Substitutions in a minibinder against a DUF4351 protein

The target was a DUF4351 domain-containing protein from Chroococcales.

Target sequence: MRTFYPMSNHLQYQRLSQSQQEKMSALSDALSSVLNYGEEGLLIAIQILNNEKGQMRLSAYDLLWEKLDDIGKKKLIKLLLKS

Starting binder sequence: MSAEVWREIMEMYHALMAGVPEDELMRMVSKVSKRTVKRFGAFVFLEFLDGEETGEEAERKKERKGELLLRLSKAKTQAEAERFMRQIVRTVQA

Predicted complex (target, then binder):
């Protein structure tokens, strides 16, 4: 089931923001990419968001919010309510 | 987001979950920036989605929180943001 295993992390311990920052950068890239595909892209972005918890989920939400126009913002909230 | 903003959000969230009275919680809210109030509201919304029960009343509460979050997100003043955040708090504590 695994395709790319990140077990390599010899530094797999919670340093302040290092691991989170790398993950947030990857999330930002993924979110920017999927938003190019309209509503289908937004549904995928919500799946990405819902795979996160706590601080990371709020940060991903914040990134989405900043990238979406007013119509997209309303849609984001409505779709989150259904998910 | 900065560690300080996150600490502020968690402090307010823990107070909300501990049942701190509305007026006391809103005094905490009044001490942070408008942007932090908006992020706190978003965090509450996201956490509420995870724990929301099913049913007609639960769906109505979800829709109310979503509408309040939209209004909070568009608030132009601190007072306006606090007003909508207070309504979100009421929805959680009701």
């Amino acid at each position: 089931m695994r395709t790319f295993y990140p077990m390599s992390n010899h530094l797999q311990y919670q340093r302040l923001s290092q691991s989170q920052q790398e993950k947030m950068s990857a999330l930002s890239d993924a979110l920017s990419s999927v938003l190019n595909y309209g509503e289908e892209g937004l549904l995928i972005a919500i799946q990405i968001l819902n795979n996160e918890k706590g601080q990371m989920r709020l940060s991903a939400y914040d990134l989405l919010w900043e990238k979406l126009d007013d119509i997209g913002k309303k849609k984001l909230i409505k779709l989150l309510l259904k998910s | 987001m900065s560690a300080e903003v996150w600490r502020e959000i968690m402090e307010m969230y823990h107070a909300l979950m501990a049942g701190v009275p509305e007026d006391e919680l809103m005094r905490m809210v009044s001490k942070v920036s408008k942007r932090t109030v908006k992020r706190f509201g978003a965090f509450v919304f996201l956490e509420f989605l995870d724990g929301e029960e099913t049913g007609e009343e639960a769906e109505r509460k979800k829709e109310r929180k979503g509408e309040l979050l939209l209004r909070l997100s568009k608030a132009k003043t601190q007072a306006e943001a606090e007003r909508f955040m207070r309504q979100i708090v009421r929805t959680v504590q009701a």

All structures and outcomes described here are computer predictions, untested by experiment.

1. The first mutant combined S73D and T91V. Binder Ser73, in helix 4, lay against target Trp65, while Thr91, in helix 5, had no stable contact. The mutant was predicted to hold the target more tightly than the starting binder and became the working design. Asp73 hydrogen-bonded to Trp65 and formed a salt bridge with target Lys73, despite the nearby negative charge of target Asp70. Binder Leu70 also gained packing against Trp65 and Lys73. These contacts probably explained the gain, although Val91, still without a partner, was not tested separately.

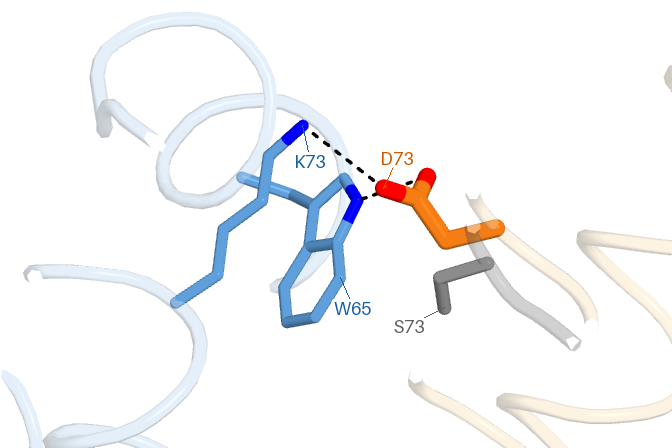
S73D beside target Trp65 and Lys73, with the old side chain gray, the new one orange and target residues blue. The close-ups each come from a single predicted structure, whose polar contacts are dashed; some don't hold up in repeat predictions, and the text doesn't count them.

2. A42E and F43I altered binder helix 3, where Ala42 touched target Tyr61 and Phe43 covered target Gly54 and Leu58. The prediction placed this mutant far below the working design. No reliable binding arrangement emerged. A carboxylate may have fitted poorly against the tyrosine, or isoleucine may have been a poor replacement for the flat ring.

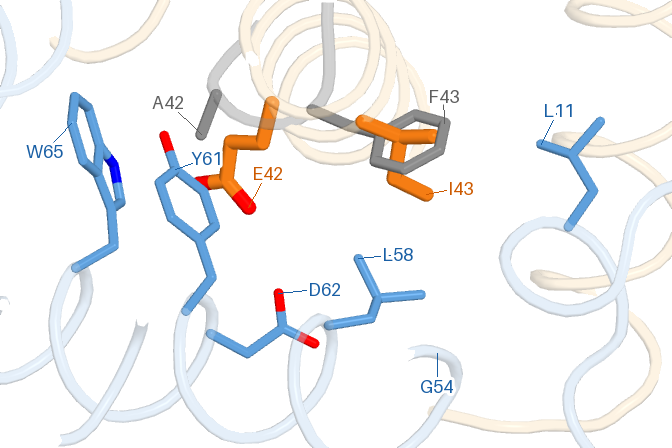
A42E and F43I near target Gly54, Leu58, Tyr61 and Asp62.

3. L46Y replaced a binder helix 3 leucine that lay against target Arg57, Leu58 and Tyr61, and D73Y replaced the aspartate paired with target Trp65 and Lys73. The computed verdict was a large loss. The binder's position was uncertain, but either ring could have crowded the interface, and tyrosine could not preserve the salt bridge.

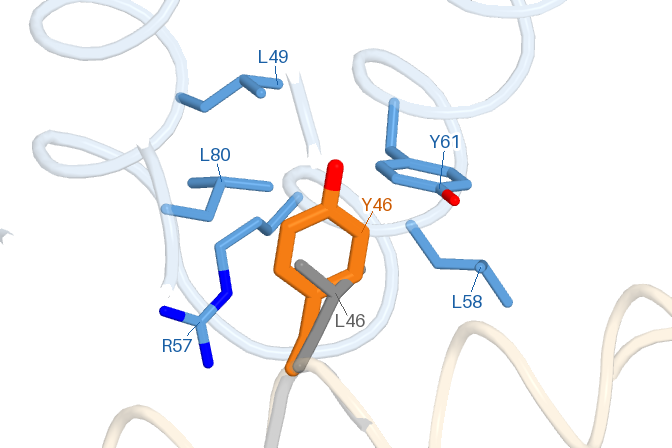
L46Y, overlaid on the earlier pose, among target Arg57, Leu58 and Tyr61.

4. R39M and F43I both fell in binder helix 3, where Arg39 formed a salt bridge with target Asp62 and Phe43 covered target Gly54 and Leu58. In the model, this looked like a large step backward. Met39 lay against Leu58 and Asp62, Ile43 reached only Leu58, and binder Glu47 lost its salt bridge to target Arg57. Both mutants carrying F43I had fared badly, suggesting that the ring was needed over the flat surface left by glycine.

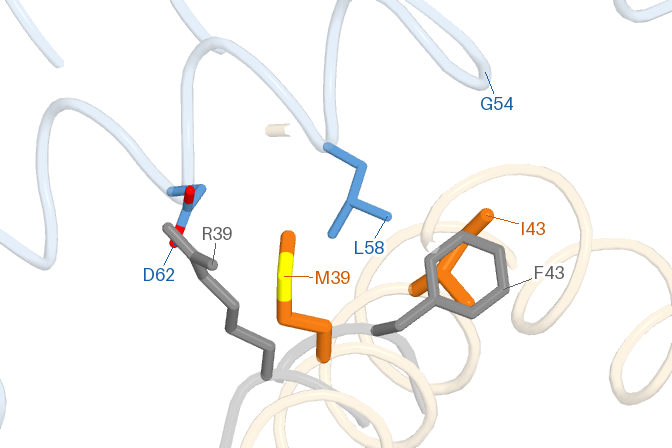
F43I and R39M beside target Gly54, Leu58 and Asp62.

5. K62R and L70R changed binder helix 4. Lys62 only grazed target Leu81, whereas Leu70 nestled among target Trp65, Lys73, Lys74 and Ile77. The mutant was predicted to bind far more loosely than the working design. It could not be placed with confidence. Arg70 was the likelier cause, since it brought positive charge to a greasy contact flanked by two lysines.

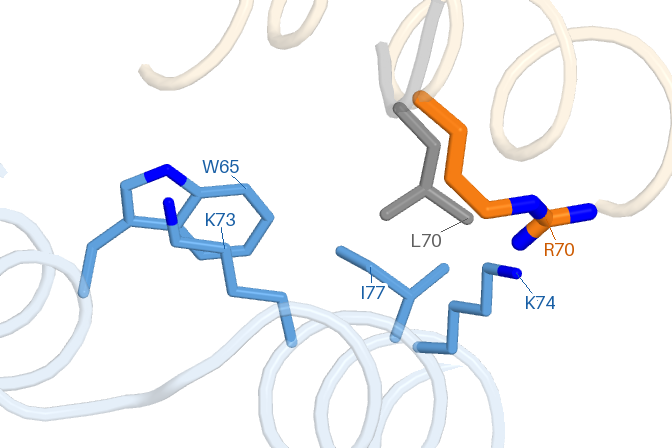
L70R, overlaid on the earlier pose, with target Trp65, Lys73, Lys74 and Ile77.

6. A3E replaced a binder helix 1 alanine touching target Arg15, and K62H replaced the lysine near target Leu81. The calculation put this mutant about level with the working design, which was retained. Glu3 touched Arg15 without forming a salt bridge, and His62 remained marginal. Binder Leu49 lost contact with Leu81, but both substituted positions appeared tolerant.

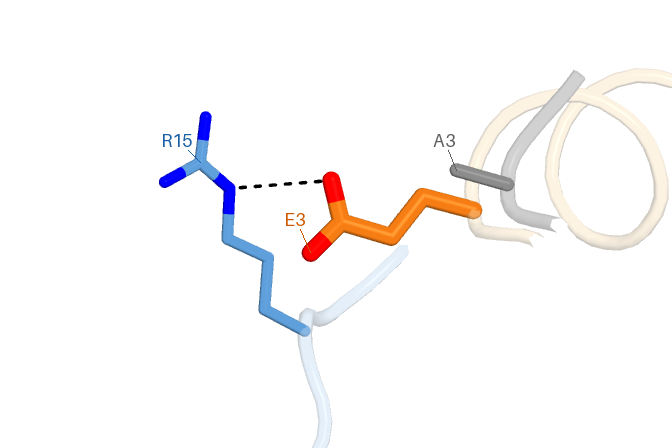
A3E beside target Arg15.

7. R39L replaced the binder arginine paired with target Asp62, and K76R changed a loop residue with no lasting target contact. The predicted verdict was a gain, and this mutant became the working design. Leu39 rested against Asp62, while Arg76 found no partner. The contacts did not explain the gain, but the salt bridge from position 39 appeared dispensable, perhaps because binder Arg35 also paired with Asp62.

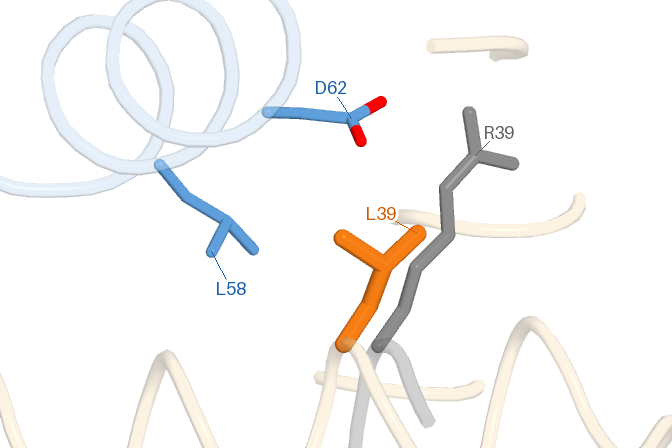
R39L beside target Leu58 and Asp62.

8. H14L changed a binder helix 1 residue without a stable target contact, and F43L replaced the ring over target Gly54 and Leu58. The modelled result looked like a major setback. No dependable complex was obtained. Leucine, like isoleucine, may have failed to replace the aromatic face, though H14L could also have contributed.

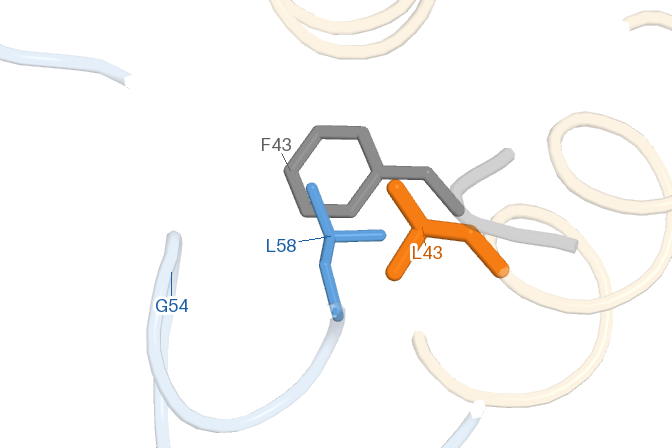
F43L beside target Gly54 and Leu58.

9. E63R and G66A lay in binder helix 4, where Glu63 skimmed target Leu81 and Gly66 skimmed target Ile77. The mutant was expected to grip the target much more loosely than the working design. Arg63 remained peripheral and Ala66 packed against Leu81, but binder Leu70 lost contact with target Trp65 and Lys73. The added methyl group may have displaced the helix, although the charge reversal could not be excluded.

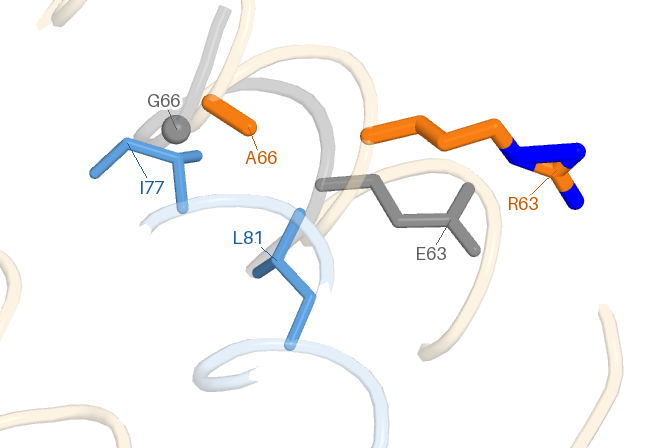
G66A and E63R near target Ile77 and Leu81.

10. M10L replaced a binder helix 1 methionine touching target Tyr13, and D73A replaced the aspartate bonded to target Trp65 and Lys73. The prediction ranked this mutant far beneath the working design. Leu10 still touched Tyr13 and Ala73 still touched Trp65, but the hydrogen bond and salt bridge were gone. Together with the first mutant, this suggested that the carboxylate mattered.

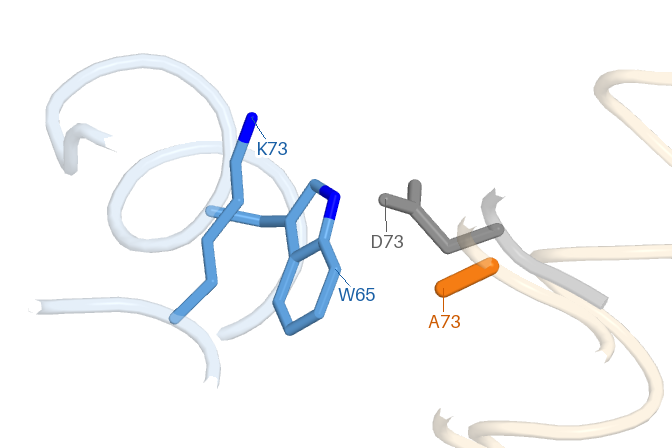
D73A beside target Trp65 and Lys73.

11. E8M changed a binder helix 1 residue with no persistent contact, and L49V shortened a helix 3 residue lying against target Leu80 and Leu81. The computed verdict was a loss. Met8 gained no partner, Val49 only brushed the leucines and target Ser83, and binder Trp6 lost its hydrogen bond to target Gln55. Valine was probably too short to fill the hydrophobic site.

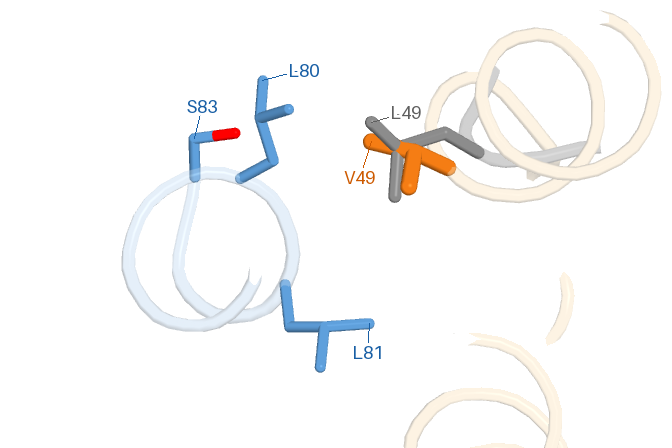
L49V near target Leu80, Leu81 and Ser83.

12. E8D shortened the same noncontacting binder glutamate, and A42N enlarged the alanine against target Tyr61. In the prediction, this looked like a step backward. Asp8 made no stable contact, and Asn42 still touched Tyr61, but binder Leu49 lost target Leu81. As with Glu42, a larger polar group may have suited the site poorly, though aspartate could also have weakened helix 1.

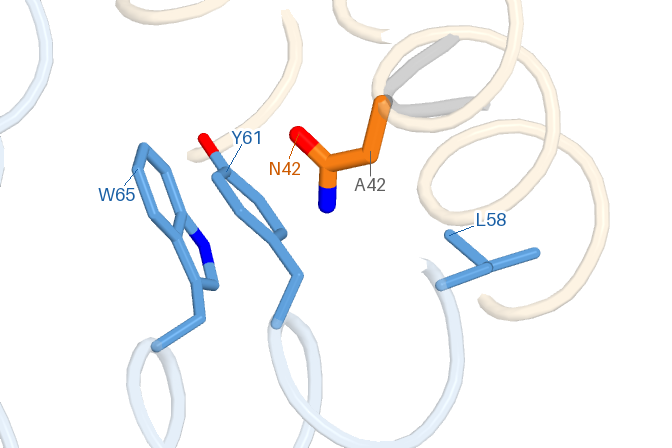
A42N among target Leu58, Tyr61 and Trp65.

13. E11Y and H14F placed aromatic rings at two binder helix 1 positions that had no sustained target contact. The mutant was predicted to bind much more weakly than the working design. Neither ring found a steady partner, so the contacts left the loss unexplained.

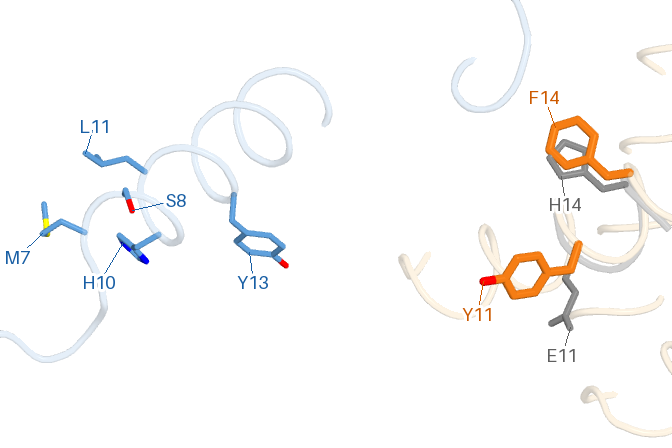
E11Y and H14F near target Met7, His10, Leu11 and Tyr13.

14. L39W and L49W enlarged the binder leucines against target Asp62 and against target Leu80 and Leu81, respectively. Modelling placed the mutant far below the working design. Trp39 hydrogen-bonded to Asp62, but binder Arg35 lost its salt bridge there. Trp49 reached target Asn50 and Arg57 and hydrogen-bonded to target Ser83 and the Leu80 backbone, yet abandoned Leu81. The new contacts apparently did not compensate for those displaced.

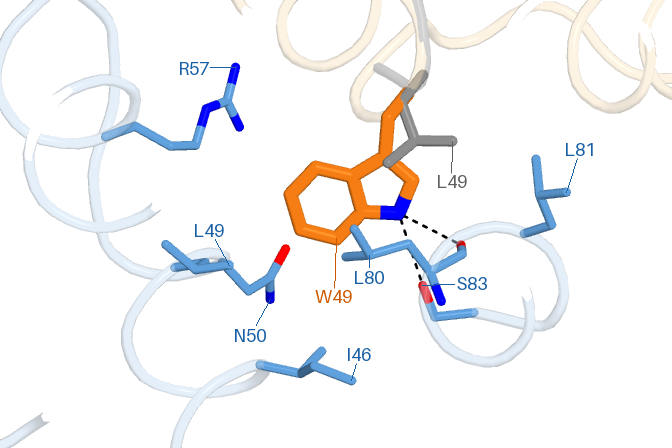
L49W among target Asn50, Arg57, Leu80, Leu81 and Ser83.

15. E47M replaced the binder helix 3 glutamate paired with target Arg57, and K62H again altered the lysine near target Leu81. The predicted verdict was a large loss. The binder adopted a different pose, in which neither new residue held a contact. Because K62H had been tolerated in mutant 6, losing the Glu47 salt bridge was the likelier cause.

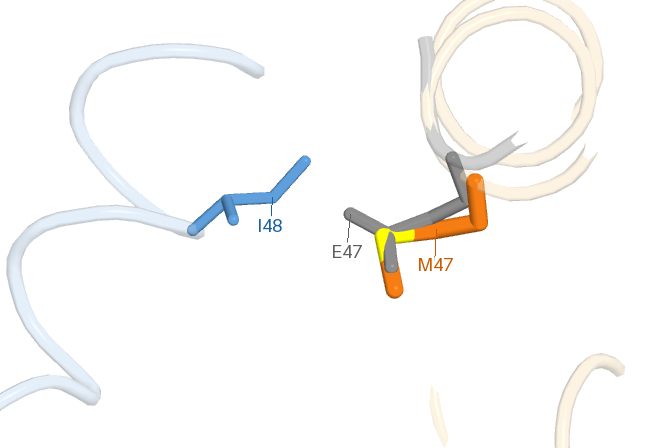
E47M near target Ile48, with the old binder overlaid on the new pose.

16. W6F replaced a binder helix 1 tryptophan that hydrogen-bonded to target Gln55 and touched target Leu58. L46V shortened the leucine against target Arg57, Leu58 and Tyr61. The computed outcome looked like a large step backward. No trustworthy pose resulted. Phenylalanine lacked the indole's hydrogen bond donor and valine had less reach, so either could have been responsible.

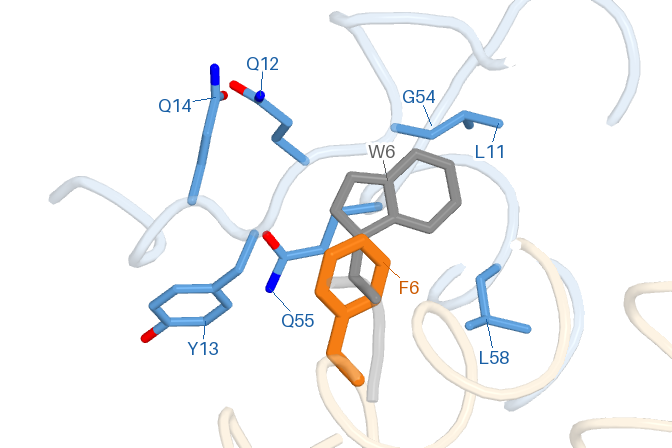
W6F near target Tyr13, Gly54, Gln55 and Leu58.

17. M1K replaced the binder's terminal methionine, which touched target Leu58 and Ser59, and L49A trimmed the leucine against target Leu80 and Leu81. The mutant was predicted to hold on far more loosely than the working design. Its placement was uncertain, possibly because hydrophobic packing had been weakened at two separate sites.

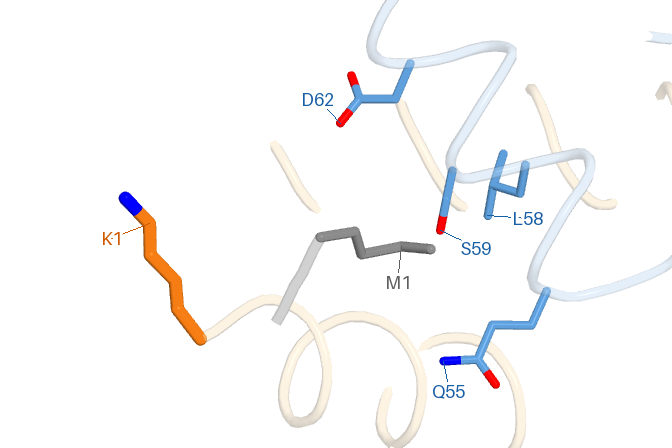
M1K, overlaid on the earlier pose, near target Gln55, Leu58, Ser59 and Asp62.

18. M10Y replaced the binder methionine against target Tyr13, and R35Y replaced the helix 3 arginine paired with target Asp62. The prediction put this mutant roughly level with the working design, which was kept. Tyr10 only grazed target Gln12, while Tyr35 packed against Asp62 and hydrogen-bonded to it. A neutral donor seemed able to stand in for the salt bridge.

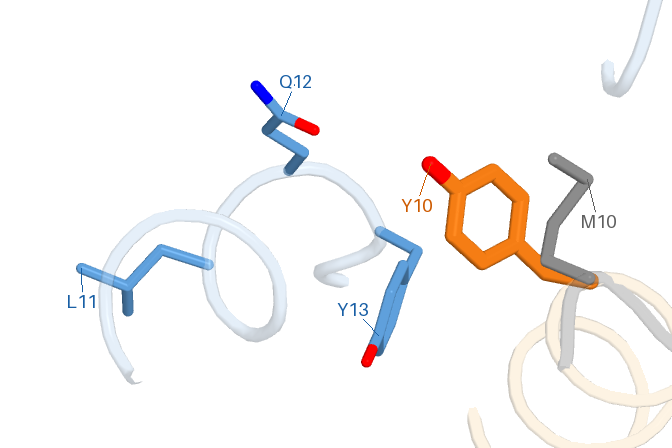
M10Y near target Leu11, Gln12 and Tyr13.

19. F43Y added a hydroxyl to the binder ring over target Gly54 and Leu58, and L49A again trimmed the leucine against target Leu80 and Leu81. The computed verdict was a loss. Tyr43 kept both contacts, whereas Ala49 scarcely reached Leu80. The shortened side chain was the likelier cause, consistent with L49V.

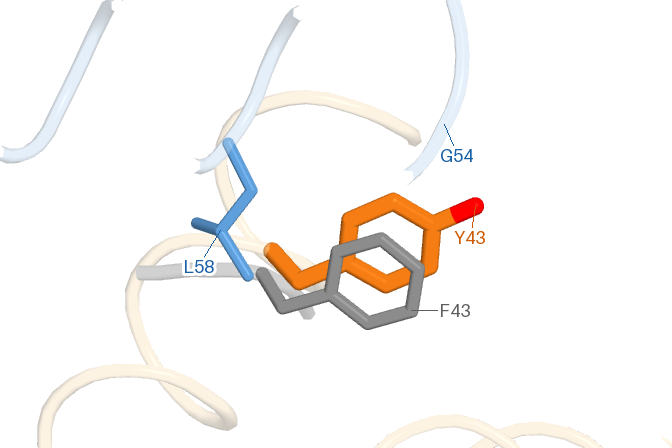
F43Y beside target Gly54 and Leu58.

The best design overall was mutant 7, which carried S73D, T91V, R39L and K76R and was predicted to bind better than the starting binder.

Final binder sequence: MSAEVWREIMEMYHALMAGVPEDELMRMVSKVSKRTVKLFGAFVFLEFLDGEETGEEAERKKERKGELLLRLDKARTQAEAERFMRQIVRVVQA

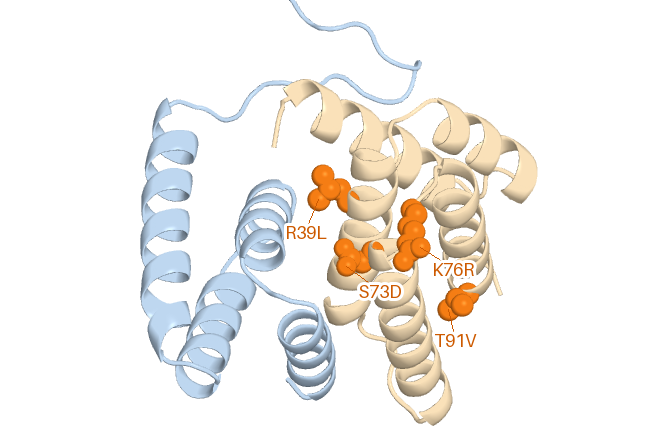
The final complex, with the target pale blue, the binder pale orange and side chains differing from the start shown as orange spheres.

The predictions favored a closely fitted hydrophobic core, although paired substitutions left individual contributions uncertain. On the binder, this meant an aromatic ring at 43 over target Gly54 and Leu58, a small alanine at 42 against target Tyr61, and leucines at 46, 49 and 70 against the patches around target Leu58, Leu80 and Ile77, respectively. Binder Trp6 and Phe45 extended this packing.

Around the core, the predictions favored acidic binder residues facing positive charges: Asp73 beside target Lys73 and Trp65, Glu47 beside target Arg57, and the unvaried Asp50 beside target Lys53 and Arg57. Target Asp62 was accommodated by leucine at binder position 39, with arginine or tyrosine at 35. The predictions argued against shortening or greatly enlarging the core leucines, putting charge at 42 or 70, removing the carboxylate at 47 or 73, and replacing binder His14 with a hydrophobic residue.